Swapping side chains on a nanobody against a DUF429 protein

The starting design is a 117-residue nanobody (VHH) directed at a DUF429 domain-containing protein from Methanobacterium.

Target sequence: MKIIGIDLSGKPENPTGICFLDVHNLHFSTLFENKDILSYIFLKKPSLIVIDAPLSLPKGRCCLSKDCSCSKKGGHFREAEVQMRKYGRTLPLTFRGMRMLTERGIQIAERLKEEYIVLESHPRTIQKILGFSNLYEDLTNYFELPENISEHELDAALLVIAGVFYMHGEFMEFGDVDEGTIILPKNRNINDILNFKTHL

Starting design: QVQLAESGGGLVQPGGSLRLSCSASGGFSSFFRVGWYRQAPGKQRELVASIFLLGSDVTNYADSVKGRFTISRDNVEKRVYLEMNNLKPEDTAVYYCNARKSLKGYWGQGTQVTVSS

The two are predicted to dock like this:
Amino acid sequence: MKIIGIDLSGKPENPTGICFLDVHNLHFSTLFENKDILSYIFLKKPSLIVIDAPLSLPKGRCCLSKDCSCSKKGGHFREAEVQMRKYGRTLPLTFRGMRMLTERGIQIAERLKEEYIVLESHPRTIQKILGFSNLYEDLTNYFELPENISEHELDAALLVIAGVFYMHGEFMEFGDVDEGTIILPKNRNINDILNFKTHL
Amino acid sequence: QVQLAESGGGLVQPGGSLRLSCSASGGFSSFFRVGWYRQAPGKQRELVASIFLLGSDVTNYADSVKGRFTISRDNVEKRVYLEMNNLKPEDTAVYYCNARKSLKGYWGQGTQVTVSS
């Protein structure tokens, strides 16, 4: 099983955390430019990619600008953000940081959508559902981790875990499929999931 | 253009059973996942069950249907089924088949299921 988790930043100047699951082992990277992120993906050839970024716009929108006429036709949230509120906080996609993140996420997803299975998920909500209070320490119960791991790389590891749950059918889906969805793990014991053989 | 077709809906009494069927023009070989969704009047469309088509047939069920509904596929007939047992009035909805390649999914037209005395 090969899964990549991507804790995407809104700008290439800021770090993007990468976690790659190769069968049983986690590998971590920090990348910046879209070209490097895409090259990493194409080299590793994962079965599944999970990204911490909105990968679509609210229905009715062509962009997230306040000044575009589409702002009268579409809202600040997708249905996915609305439904996910019972598990975690969401920010409007029209906030500047979220706008940049969403636009970048859409660009990356467009390069991947014909060849790769791509999911959207949310690390803080994954952490809450799984009951991790100290993320690094809790993850060491399941994986060997390097001591110099960044917060972005740890968040990418949460995305990998959501991907493992997804491949085992232990997931929840929020939002409208046509608008875009957020995938979250069901509240299950991680050891029961990690011990299952996957044929995907 | 891929076209999906659902069949097997109808009127049934509470406690009854139905089997829904989904077919795709050209089969399902290019899809990784098929899901059954339902939409009751005045409600949002919800995922009922899904099956992965790559390797083992890994399944997922909504809590409201787990133990009563079974999703499966038949590679010879190139169909995906939703077998619905012990049907309840709350299961009344239009049921849709959705097949996915990545972020892109394709819908059928829907089939009505009505559970009433």

Every structure and binding effect described here is computed, and none has been measured. Residues are numbered sequentially along each chain, without an antibody numbering scheme.

The nanobody sits on the target with both its loops and its framework. Phe32 in CDR1 and Phe52 in CDR2 cover a largely hydrophobic patch formed by target Ile117, Tyr166, Met167 and Phe171. Binder Arg33, Tyr37 and Arg100 converge on target Glu173. In CDR3, Ser102 hydrogen-bonds to the target backbone and Leu103 rests against target Val118, while framework Trp107 meets target Val177 and Asp178. Each candidate is built on and compared with the template, meaning the best design so far.

1. Leu54Phe in CDR2 and Asn98Tyr in CDR3 together are predicted to weaken binding. Position 54 stays peripheral, grazing target Leu200 instead of Ile117, while Tyr98 presses more fully against target Val177. Elsewhere, a salt bridge appears, but binder Tyr37 and Asn60 lose their hydrogen bonds to target Glu173 and Lys186. Neither swap can be blamed alone.

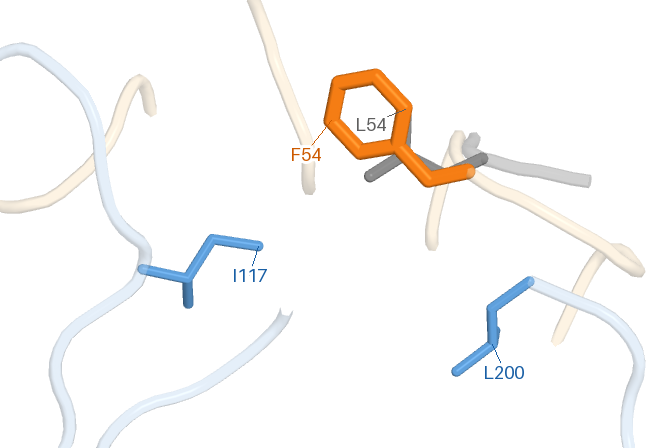
Leu54Phe is shown with the old side chain in gray, the new one in orange, and target Ile117 and Leu200 in blue. Here and below, any dashes link polar atoms that lie close in one sampled model; the discussion ignores those that don't recur across predictions.

2. Phe32Val scores below the template. Valine still reaches target Ile117 and Tyr166, but probably covers them less well than a broad ring does. Binder Tyr37 again loses its bond to target Glu173, suggesting that the effect spreads beyond CDR1.

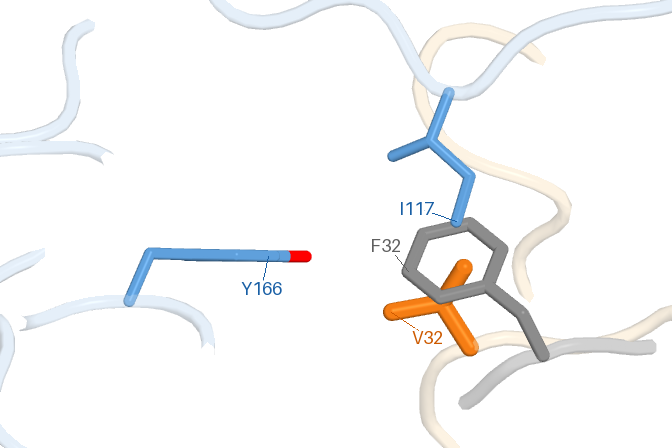
Phe32Val is shown beside target Ile117 and Tyr166.

3. Ser56Pro leaves predicted binding about the same. Neither residue makes a lasting target contact from this CDR2 position, which may be why a rigid proline is tolerated. The swap is not kept.

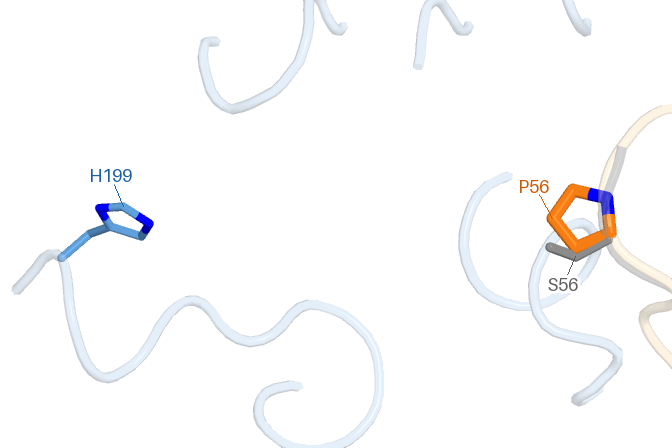
Ser56Pro is shown with target His199.

4. Arg100Glu with Ser102Asn comes out far behind in the prediction. In the template, Arg100 forms a salt bridge with target Glu173, and Ser102 bonds to the backbone of target Lys113 and Tyr116. The candidate cannot be placed reliably, so its contacts are unknown. Repulsion between the new glutamate and target Glu173 is a plausible cause, though the pair does not isolate it.

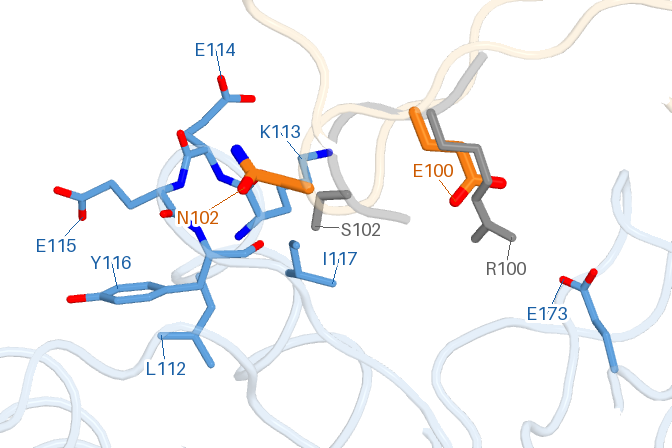
Arg100Glu and Ser102Asn are shown with target Lys113, Tyr116 and Glu173.

5. Ser56Thr with Val58Ile is predicted to bind much more weakly. Binder Val58 originally leans on target His168, while Ser56 has no regular partner. Each swap adds only one carbon, yet no dependable arrangement of the complex emerges, and the contacts do not explain why.

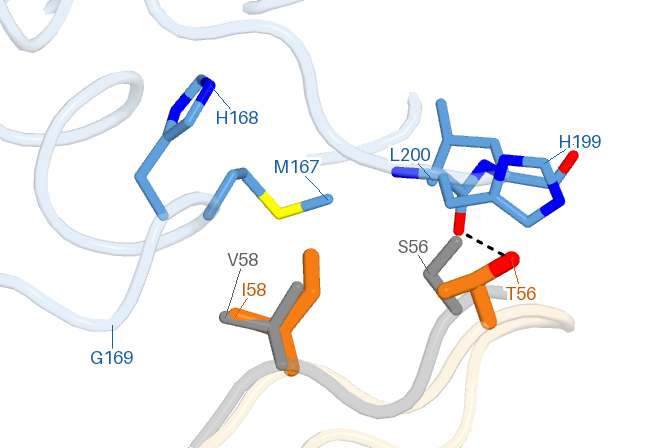
Ser56Thr and Val58Ile are shown near target Met167, His168 and Gly169.

6. Phe52Val is computed to be unfavorable. The ring spans target Tyr166, Met167 and Phe171, whereas valine keeps only Tyr166. Binder Leu54 and Val58 take up contact with Met167, but valine seems too short to fill the site.

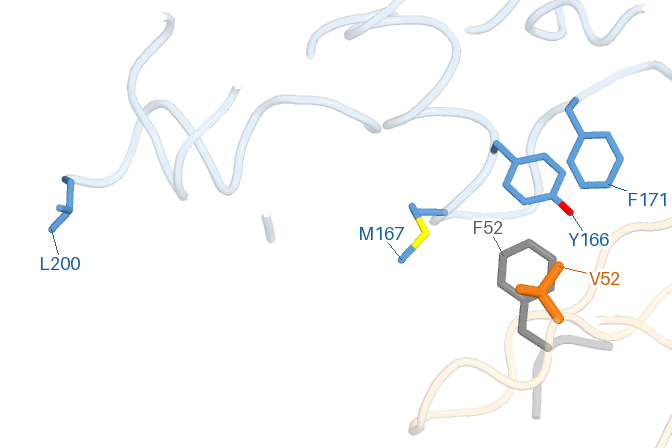
Phe52Val is shown against target Tyr166, Met167 and Phe171.

7. Arg100Gly scores far below the template. The side chain that pairs with target Glu173 is gone, and the nanobody's placement becomes uncertain. Glycine removes both charge and bulk and makes the backbone more flexible, so any of these could matter to CDR3.

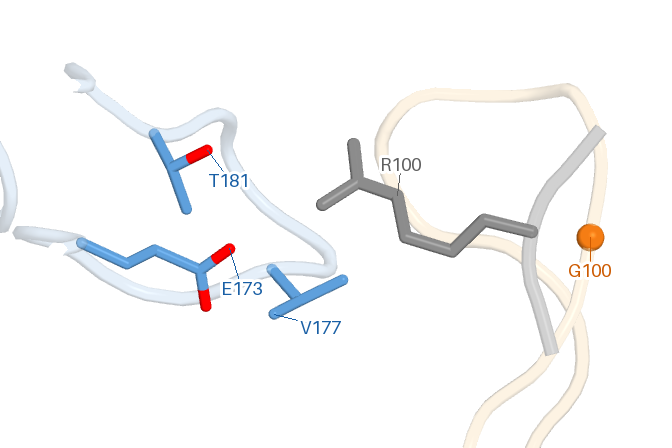
Arg100Gly is laid onto the earlier design's pose, with target Glu173, Val177 and Thr181.

8. Ser50Asp in CDR2 with Leu103Arg is computed to be strongly unfavorable. Originally, Ser50 skims target Phe171 and Leu103 lies against target Val118. The candidate sits differently, with Asp50 paired to target Arg111 and Arg103 against target Asp178, Glu179 and Gly180. The new charges may suit the original nonpolar surroundings poorly.

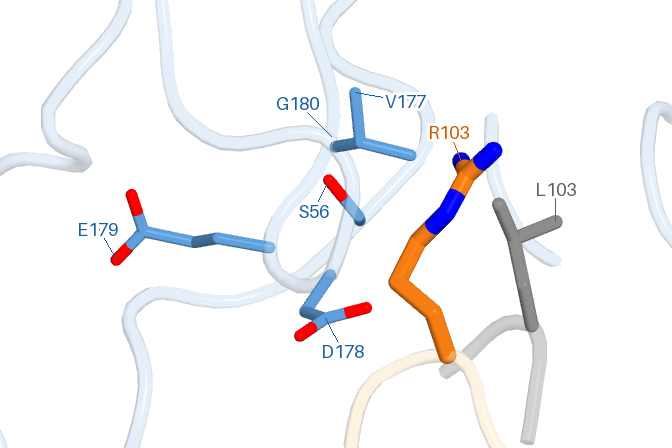
Leu103Arg is shown with target Asp178, Glu179 and Gly180, the old binder laid onto the new pose.

9. Phe52Leu is predicted to bind more tightly, and this candidate replaces the starting design as the template. Leucine gives up target Phe171 but holds Tyr166 and Met167, and binder Leu54 also settles against Met167. Read alongside the valine result, this suggests that the site needs hydrophobic reach and fits a flexible branched chain better than a ring.

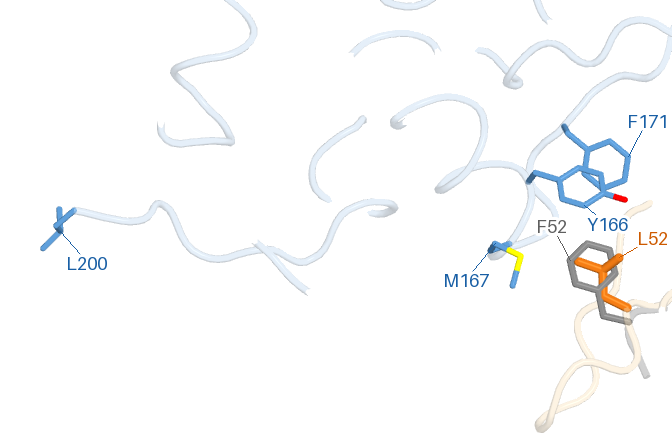
Phe52Leu is shown against target Tyr166, Met167 and Phe171.

10. Leu54Phe, now on its own, scores level with the template and is set aside. Both side chains touch target Ile117 and Met167, so the larger ring appears to add nothing useful.

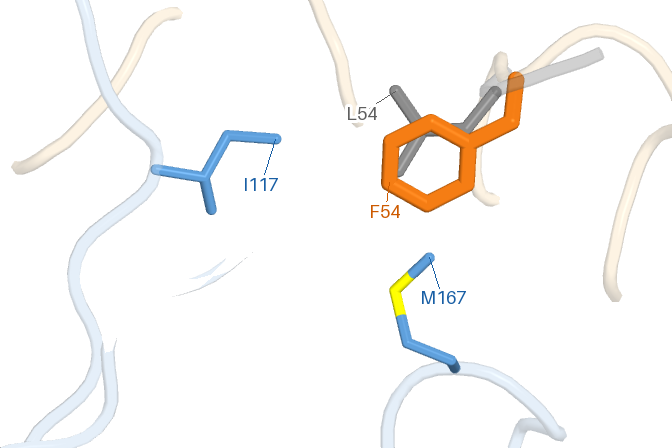
Leu54Phe is shown beside target Ile117 and Met167.

11. Thr59Asn in CDR2 with Ser102Asn makes no clear difference to the prediction. Position 59 remains at the fringe of target His168 and Gly169. Asn102 keeps the backbone bond to target Lys113 but drops the one to Tyr116, and binder Asn60 trades a bond to target Lys186 for one to the Gly169 backbone. The template stands.

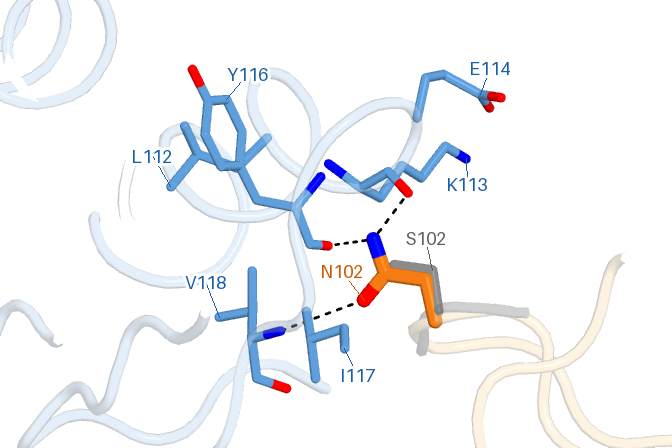
Ser102Asn is shown with target Lys113, Tyr116 and their neighbors.

12. Ser102Gln is computed to be roughly neutral and is not adopted. Glutamine retains the backbone bond to target Tyr116, loses the one to Lys113, and lies along Lys113 and Glu114. Neither of serine's backbone bonds seems essential by itself.

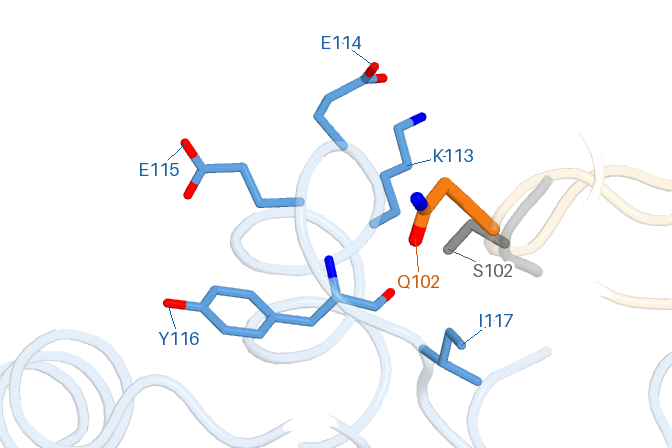
Ser102Gln is shown with target Lys113, Glu114 and Tyr116.

13. Ser102Pro comes out about even in the prediction, leaving the template unchanged. Proline cannot donate hydrogen bonds and simply rests on target Tyr116. Binder Arg100 loses its salt bridge to target Glu173 and Leu103 leaves target Val118, while binder Arg45 gains a bridge to target Asp176. That gain may compensate, or Arg100 may matter for more than its one ion pair.

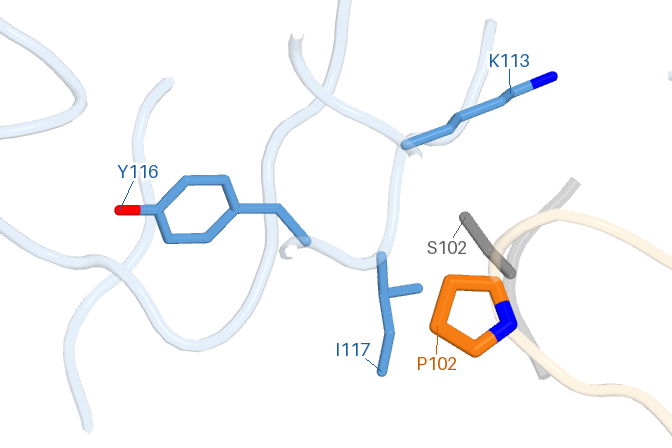
Ser102Pro is shown with target Lys113, Tyr116 and Ile117.

14. Phe32His with Gly105Ala is predicted to strengthen binding, and both swaps join Leu52 in the template. Histidine preserves the ring contact with target Ile117 and adds a hydrogen bond to Tyr166, a sensible match for a partly polar aromatic neighbor. In CDR3, Ala105 brushes target Val177 where glycine had no steady partner, and binder Arg100 now lies against Val177 too. Either swap, or both, could supply the gain.

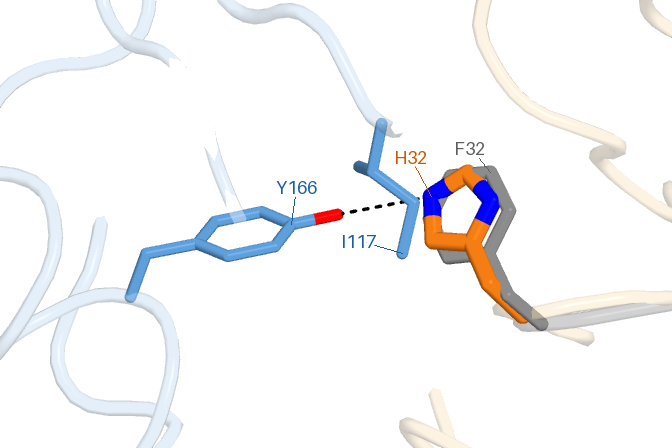
Phe32His is shown beside target Ile117 and Tyr166.

15. Ser56Asn with Leu103Phe comes out behind in the prediction and is dropped. Asn56 only just reaches target His199 and Leu200, while position 103 moves from target Val118 to the helix residues Ala109 and Lys113. Binder Lys101 gains a salt bridge to target Glu114, but framework Tyr37 and Gln44 lose their bonds to target Glu173 and Glu79. The larger ring may shift the nanobody, although Asn56 could contribute.

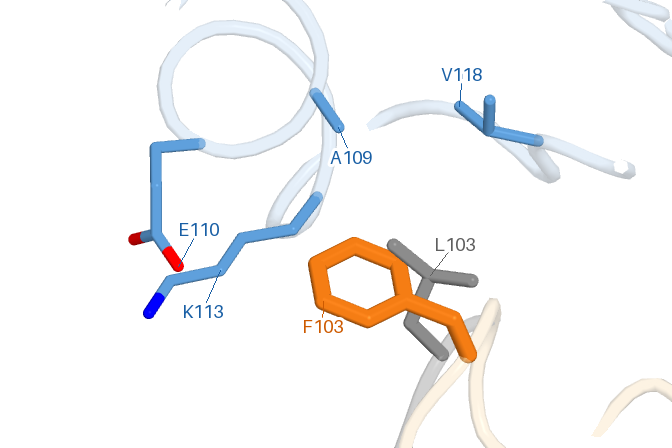
Leu103Phe is shown with target Ala109, Lys113 and Val118.

16. Val58Pro scores above the template and is carried forward. Proline sits against target His168 as valine does. Elsewhere, binder Leu103 gains contact with target Leu55, and binder Gln44 eases away from target Glu79. The local contacts do not explain the gain, though proline may steady CDR2 in a suitable shape.

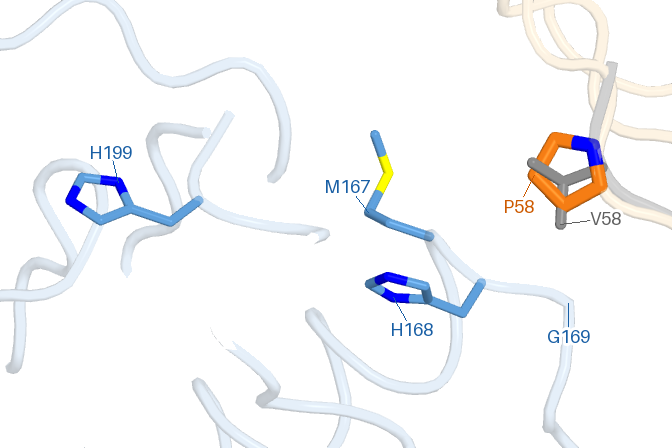
Val58Pro is shown near target Met167, His168 and Gly169.

The best design overall carries Phe32His, Phe52Leu, Val58Pro and Gly105Ala. It is predicted to bind far more tightly than the starting design, and its interface is modelled with confidence.

Final design: QVQLAESGGGLVQPGGSLRLSCSASGGFSSFHRVGWYRQAPGKQRELVASILLLGSDPTNYADSVKGRFTISRDNVEKRVYLEMNNLKPEDTAVYYCNARKSLKAYWGQGTQVTVSS

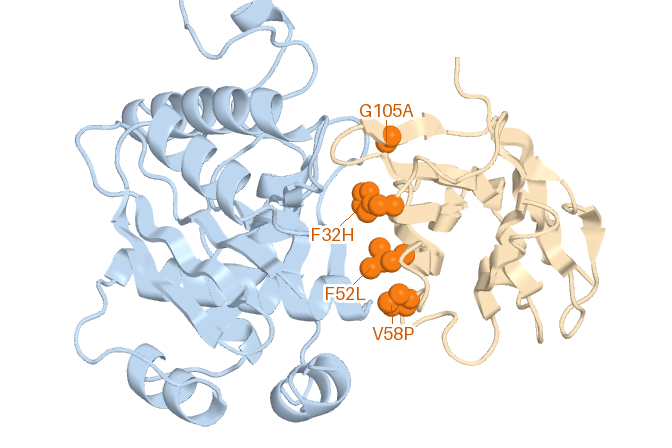
The final complex is shown with the target in pale blue, the binder in pale orange, and the side chains that differ from the start as orange spheres.

Over target Ile117, Tyr166, Met167 and His168, the predictions favor a close fit rather than sheer bulk. That means leucine at binder position 52, a compact proline at 58, and a ring at 32, with histidine favored in company with Ala105. They also favor keeping Leu103 against target Leu55 and Val118.

Around target Glu173, the favored designs keep binder Arg100, along with Arg33 and Tyr37. The framework adds Arg45 and Trp107 at target Asp178, and Asn60 at target Phe171 and Lys186. Of these binder residues only Arg100 is varied, so the case for the others rests on their contacts. Binder position 102 tolerates several side chains, and 54 accepts leucine or phenylalanine beside Leu52.

The predictions argue against valine at binder positions 32 and 52 and glycine at 100. With less certainty, because these swaps come in pairs, they also disfavor an acid at 50 or 100, isoleucine at 58, tyrosine at 98, and arginine or phenylalanine at 103.